Nanobody variants against Haloarcula marismortui topoisomerase 6 subunit A

The target is the Topo IIA-type catalytic domain of type 2 DNA topoisomerase 6 subunit A from Haloarcula marismortui.

Target sequence: PDTEEAREQLIDLAADFYDQFADGEVPTMTIPTRTKSNIVFDEDEQVWVYGDRNSTRSAKTISGAEKILKAVYTIDFLSQQLEEDRSSTLRELYYLSESWDLDEAQFNTQDESNNLIEDLEIVSDVKREDFHMRPEESGA

Starting nanobody, numbered sequentially rather than by an antibody scheme: QLQLVESGGGLVQAGGSLRLSCTASGSVFFAGWFRQGPGKEREFVAVIGPFFSITYYVDSVKGRFTISRDNAKNTLYLQMNSLKSEDTAVYYCAALDASDLSRLYWGKGTRVTVSS

Modelled complex:
Amino acid sequence: PDTEEAREQLIDLAADFYDQFADGEVPTMTIPTRTKSNIVFDEDEQVWVYGDRNSTRSAKTISGAEKILKAVYTIDFLSQQLEEDRSSTLRELYYLSESWDLDEAQFNTQDESNNLIEDLEIVSDVKREDFHMRPEESGA
Amino acid sequence: QLQLVESGGGLVQAGGSLRLSCTASGSVFFAGWFRQGPGKEREFVAVIGPFFSITYYVDSVKGRFTISRDNAKNTLYLQMNSLKSEDTAVYYCAALDASDLSRLYWGKGTRVTVSS
């Protein structure tokens, strides 16, 4: 996939939130359920992947609202990163979030930013490299 | 409790342009414009996210309308170009309060009339 395809997937994810907004609904975000019962072994690739079960985060709860805020701010950041042909690491994303203008959108830990990027890969079927996220390397 | 006040509506000839403004009493998350034409249900027009990089429009206005926001002024804009008679409607600003995403807030609306 190229940069334009990745950008289109980010727009589609934002459009899901937009459709809920347009319908006057409280925002929700649906991602694959990260449980043992939703993990399926891919015989061809010899790896474990998420199956067809999903879970929904809702802004009706504080926890759901914070996850949605972090997701939308991250989608917006990635879209801008792609437009400017720039890249970042997961660590850089985590520290960048400290500058976001809403405390509830900021990541509290590195694990939160890592997990969100993984969620976005899963729901968009786009690899993080196509969002211009690069690994942490020192000459690896 | 978030308050939204629209302005900029009026009478304009087909093919003309008009800019709507919406000022919020506080910080907003998603913000957008809806409209309700005579005898019609309220319909979505455009939405903009918190950092200005993602916008989305109903197909009938793509290429003609541009949504933008100025967070320093808590103000949302809708630039309407190449106006058509079918754009005649009351235009409503809507927004999610950044501190409470459980409720969508609405302005009172501003009337746009496009004459032939």

All structures and outcomes here are computed predictions, and none has been confirmed by experiment.

1. The swap is S to I at binder position 102, where the serine only grazes target V26 and A59. For this variant, the predicted strength of binding holds about steady. Isoleucine brushes the same loop residues just as lightly, so its added hydrophobic surface seems to go unused. The starting design remains the incumbent.

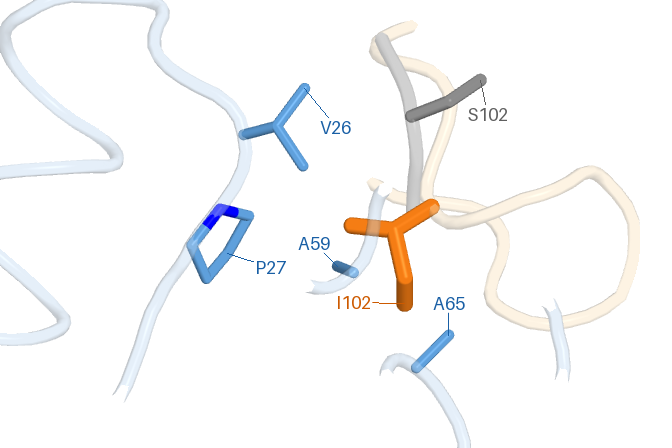
S to I at position 102, with the old side chain gray, the new one orange, and target V26, P27, A59 and A65 blue. Only one of the repeated predictions is pictured each time, with dashes for its possible hydrogen bonds; a bond that most other predictions lack is treated as absent in the text.

2. This variant combines F to W at position 29 with L to W at position 101. Binder F29 rests on target L69, V72 and Y73, and binder L101 also meets L69. The predicted outcome for target engagement is a loss. No reliable pose emerges. Two tryptophans may crowd the same helix, but neither is tested alone. Both are dropped.

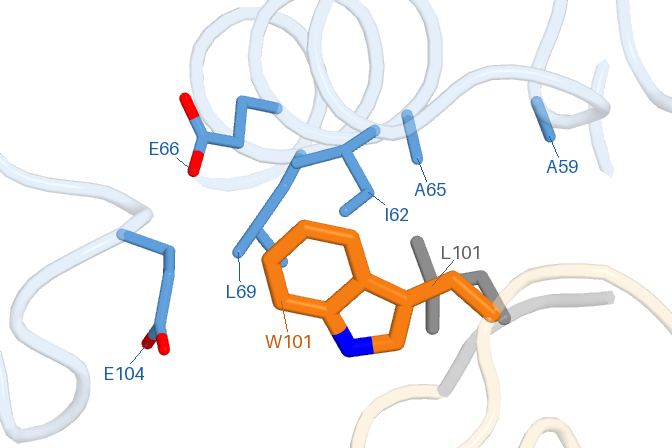
L to W at position 101, with target A59, A65, L69 and E104.

3. The swap is F to L at position 30, whose ring lies against target F17, F21 and V72. Relative to the incumbent, it strengthens the modelled association. Leucine settles on target Y18 and F21. Among other shifts, binder P50 trades target V72 for D76, and binder F51 reaches target F77. The smaller side chain may let the neighboring loop seat better. This variant becomes the incumbent.

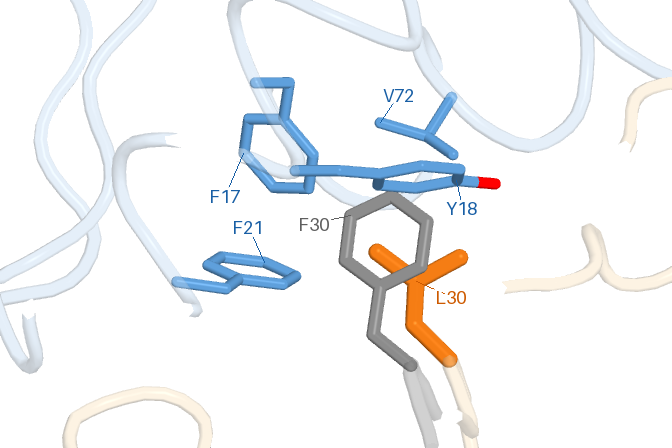
F to L at position 30, with target F17, Y18, F21 and V72.

4. The swap is F to D at position 51. The phenylalanine contacts target Y73, D76, F77, Q80 and W100, and its backbone hydrogen-bonds to D76 and Q80. The computed binding outlook is negative. The binder cannot be placed with confidence. Aspartate probably forfeits the aromatic packing while bringing a like charge near target D76. The incumbent stays.

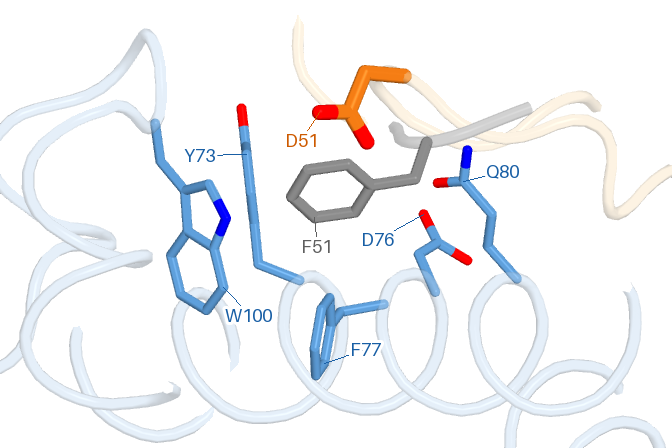
F to D at position 51, with target Y73, D76, F77, Q80 and W100.

5. This variant pairs G to A at position 49 with S to R at position 102. The glycine backbone hydrogen-bonds to target Y18, and the serine skims target V26 and A59. The variant is predicted to bind less tightly than the incumbent. Its pose is too uncertain to show contacts or implicate either swap, and neither is kept.

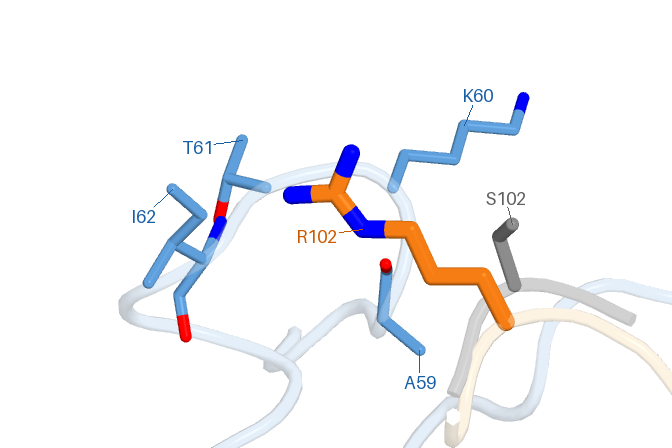
S to R at position 102, with target A59, K60, T61 and I62.

6. The swap is L to Y at position 96, where leucine leans on target F21. The predicted strength of binding grows greatly. Tyrosine keeps F21, adds target P27 and hydrogen-bonds to the backbone of target E25. Binder L101 gains target A59, while binder I54 loses target I75. A polar tip may suit this spot, where the target's helix gives way to a loop. Y96 joins the incumbent.

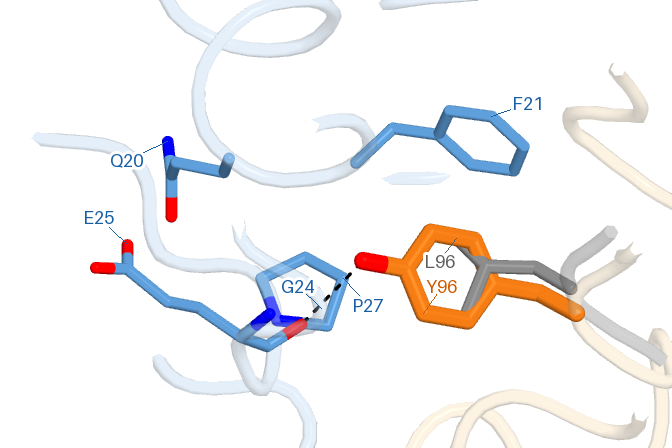
L to Y at position 96, with target F21, E25 and P27.

7. The swap is I to W at position 54. Isoleucine nestles among target L10, I11, A14, Y18, D76 and S79, with its backbone hydrogen-bonded to Y18 and D76. The modelled outcome for engagement is a loss. Tryptophan retains only target A14 and Y18, and binder F51 loses target F77. The large ring probably fits poorly between the two target helices. I54 stays.

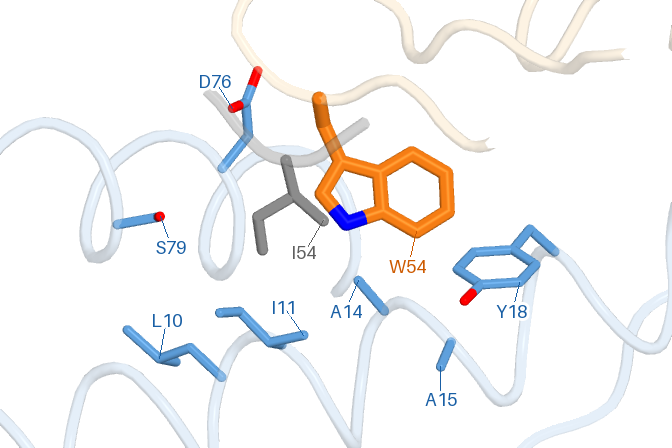
I to W at position 54, with target L10, I11, A14, Y18, D76 and S79.

8. This variant carries S to I at position 27 and S to N at position 53. Binder S27 lightly brushes target D101 and L102, while binder S53 hydrogen-bonds with target R7, S79, Q80 and E83. Relative to the incumbent, the pair weakens the predicted association. I27 hardly reaches target D101, and N53 offers only a backbone hydrogen bond to target D76. The lost polar network is a plausible cause, though the swaps are not separated. Both are dropped.

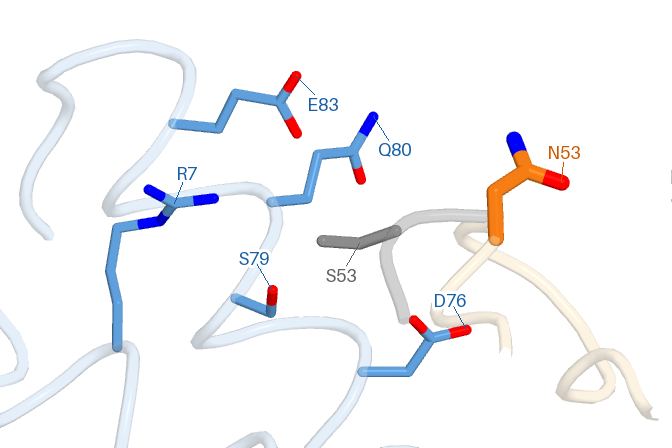
S to N at position 53, with target R7, D76, S79, Q80 and E83.

9. The swap is G to K at position 49, whose backbone hydrogen-bonds to target Y18. The computed binding outlook is strongly negative. Lysine contacts target Y18 and V72 and forms a salt bridge with target D76, but binder P50 and F51 lose their hold on D76. The long side chain appears to displace its own loop, costing more than the charge pair returns. G49 stays.

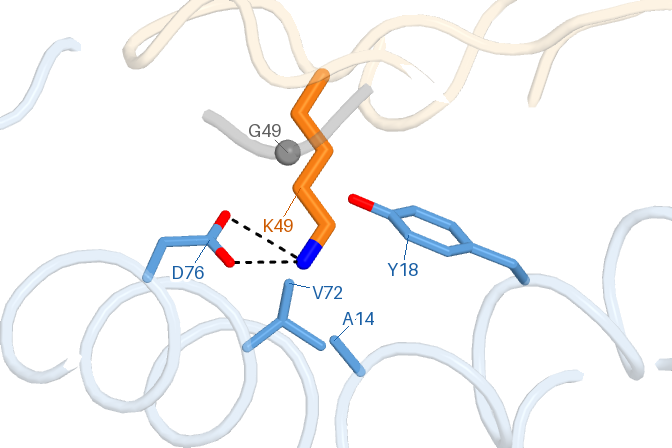
G to K at position 49, with target A14, Y18, V72 and D76.

10. The swap is I to S at position 54, where isoleucine spans the target helices bearing A14 and D76. This variant is expected to bind far less tightly than the incumbent. Serine hydrogen-bonds to target D76, but the pose shifts, and binder F44 and V47 come away from target F21. Hydrogen bonds apparently cannot replace the hydrophobic filling between these helices. The incumbent stands.

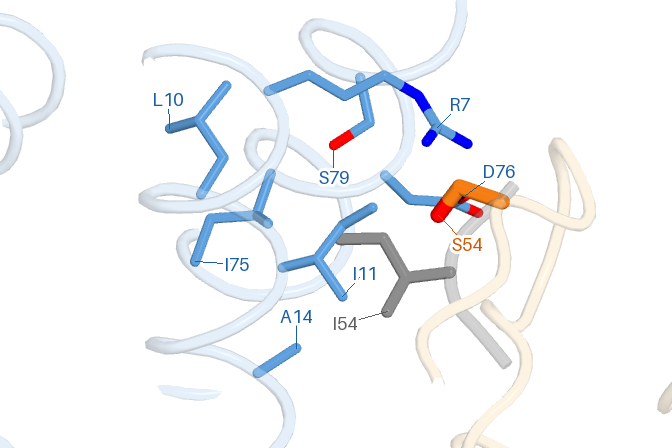
I to S at position 54, with target L10, I11, A14, I75, D76 and S79.

11. The swap is Y to Q at position 96. Tyrosine touches target F21 and P27 and hydrogen-bonds to the backbone of target E25. The modelled strength of binding grows. Glutamine keeps only F21, but binder A98, L101 and S102 gain contact with target E104, P27 and V26, respectively. A slimmer side chain that is still polar may let this binder loop draw closer. Q96 is carried forward.

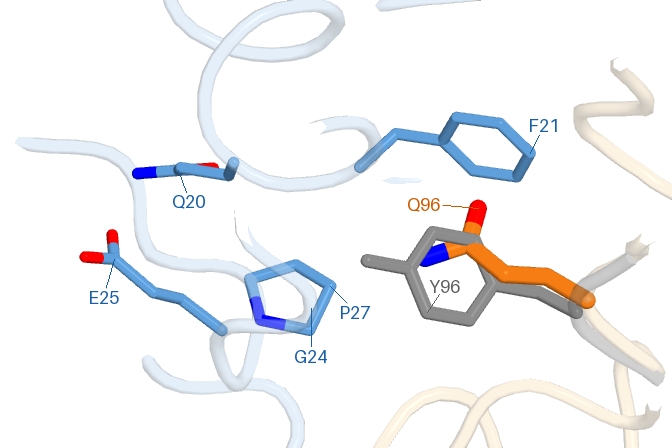
Y to Q at position 96, with target F21, E25 and P27.

12. The swap is A to L at position 31, where alanine scarcely reaches target F21. The predicted outcome for engagement is essentially no change. Leucine makes the same marginal contact, which suggests that its extra bulk lies outside the interface. The incumbent keeps A31.

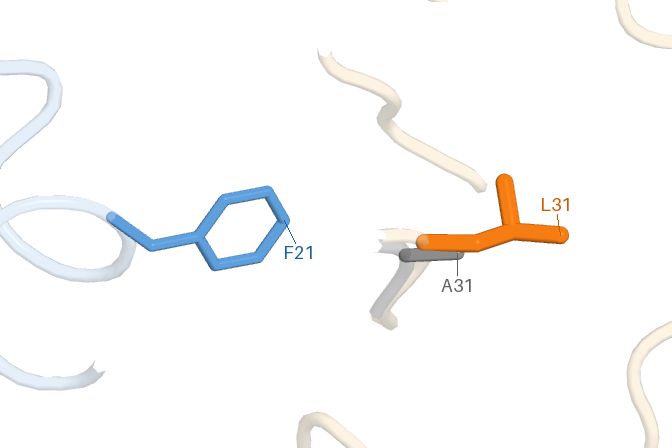
A to L at position 31, with target F21.

13. The swap is G to V at position 32, also in only faint contact with target F21. Relative to the incumbent, it greatly weakens the computed association. Valine now presses on F21, while binder F34, F44 and V47 all lose that ring. The branched side chain seems to act as a wedge, holding the binder's hydrophobic face away. G32 stays.

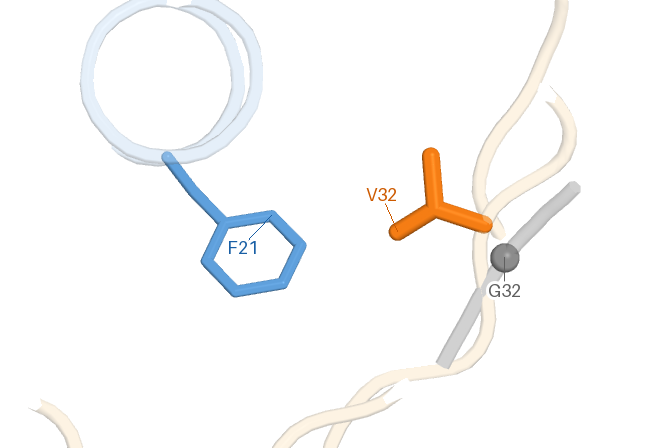
G to V at position 32, with target F21.

14. This variant joins L to F at position 30 with I to S at position 54. The leucine contacts target Y18 and F21, and the isoleucine sits among target L10, I11, A14, Y18, D76 and S79. The predicted binding outlook is strongly negative. F30 adds target F17, but S54 holds only target Y18. Each substitute fares worse separately (variants 3 and 10), so both may contribute. Neither is kept.

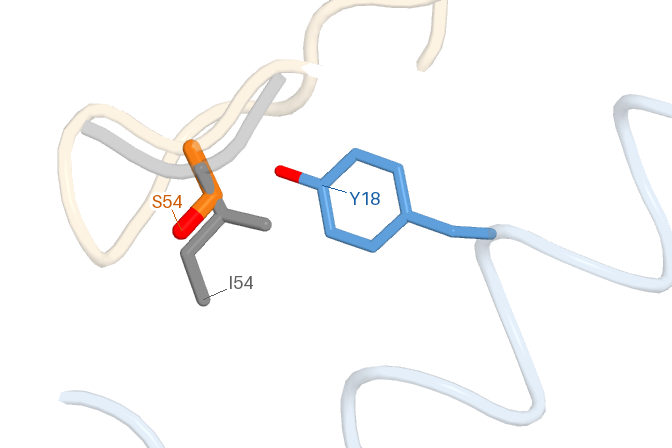
I to S at position 54 beside target Y18, with the old binder laid onto the new pose.

15. The swap is F to K at position 51, where phenylalanine meets target Y73, D76, F77, Q80 and W100. This variant is predicted to bind much less tightly than the incumbent. Lysine retains only Y73 and D76. With both aspartate and lysine faring worse here, the patch probably rewards aromatic packing over charge of either sign. F51 stays.

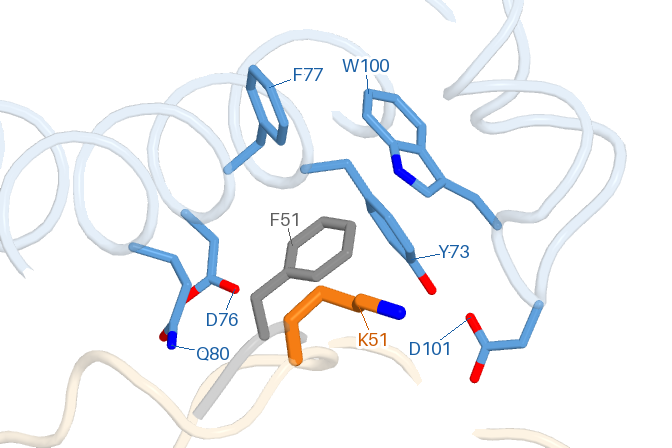
F to K at position 51, with target Y73, D76, F77, Q80 and W100.

16. This variant combines F to G at position 52 with S to T at position 102. Binder F52 hydrogen-bonds to target D76 through its backbone, and binder S102 rests on target V26. The computed strength of binding grows. Glycine preserves the backbone bond, and threonine keeps V26 while adding target K60. A more flexible loop or the added contact could be responsible, but the effects are not isolated. Both swaps enter the incumbent.

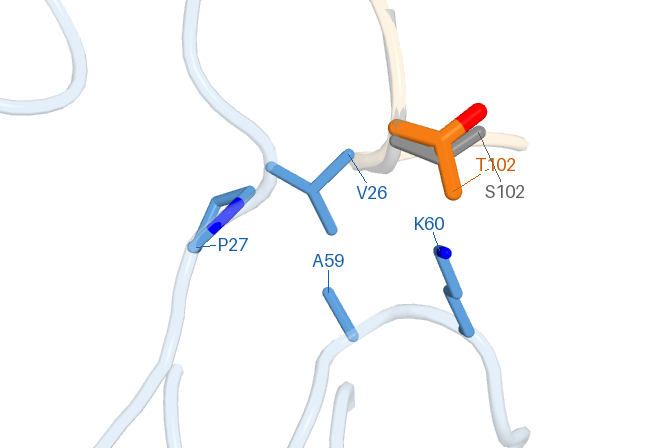
S to T at position 102, with target V26, P27, A59 and K60.

17. The swap is T to A at position 55, where threonine just grazes target Y18. The expected outcome for engagement is no real change. Alanine grazes Y18 too, so the threonine's hydroxyl and methyl groups seem to add little at the interface. The incumbent keeps T55.

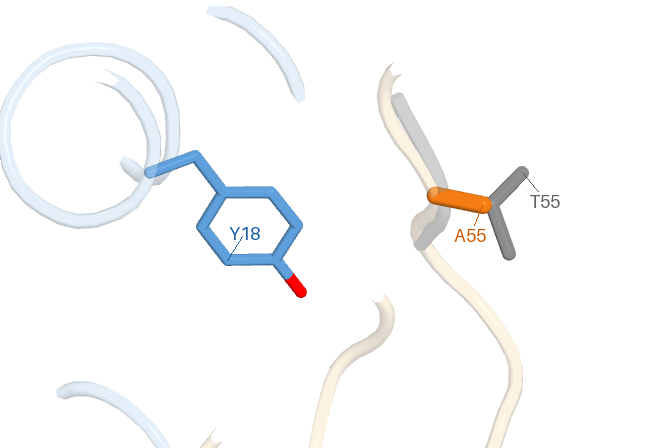
T to A at position 55, with target Y18.

18. The swap is L to H at position 104, where leucine lies against target F21. Relative to the incumbent, it leaves the predicted association about the same. Histidine keeps that contact and adds a hydrogen bond to the F21 backbone. The cost of stripping water from a polar ring may offset the new bond. L104 stays.

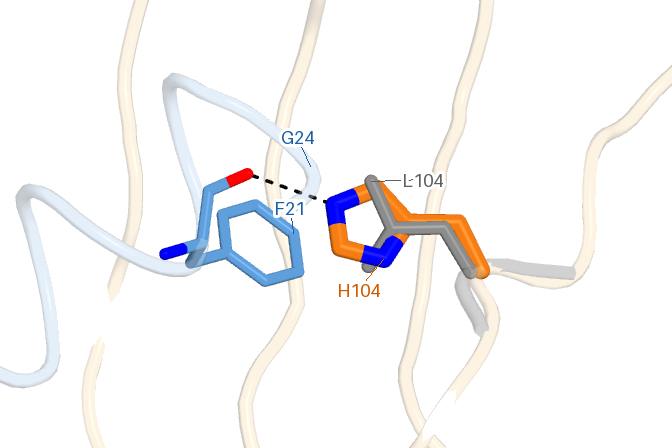
L to H at position 104, with target F21 and G24.

The best design overall is variant 16, which has a confidently modelled interface and is predicted to bind far better than the start. Its net swaps are F to L at position 30, F to G at position 52, L to Q at position 96 and S to T at position 102.

Final sequence: QLQLVESGGGLVQAGGSLRLSCTASGSVFLAGWFRQGPGKEREFVAVIGPFGSITYYVDSVKGRFTISRDNAKNTLYLQMNSLKSEDTAVYYCAAQDASDLTRLYWGKGTRVTVSS

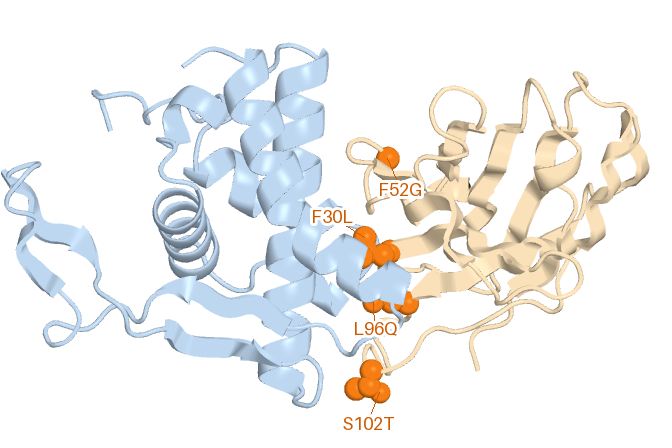
The whole final complex, with the target pale blue, the binder pale orange, and side chains that differ from the start as orange spheres.

The predictions favor a binder whose loop at positions 49 to 54 fits closely against the target helices around D76. They prefer glycine at 49, phenylalanine at 51 against target Y73, F77 and W100, and a medium-sized hydrophobic residue such as isoleucine at 54. Serine at 53 supplies hydrogen bonds to target S79, Q80 and E83, though its value is tested only in a paired swap.

Around target Y18 and F21, the predictions favor a hydrophobic face built from binder L30, F34 and V47, with glycine at 32 leaving room. Binder F29 and L101 cover the nearby target L69. Leucine is preferred to phenylalanine at 30, and at 96 glutamine ranks above tyrosine, with both well above leucine. Binder G52 and T102 are favored as a pair, while positions 31, 55 and 104 tolerate the swaps tried.

The predictions disfavor charge at 51, tryptophan or serine at 54, lysine at 49 and valine at 32. On this target, a new salt bridge or hydrophobic contact is not expected to help if it displaces the packing around it.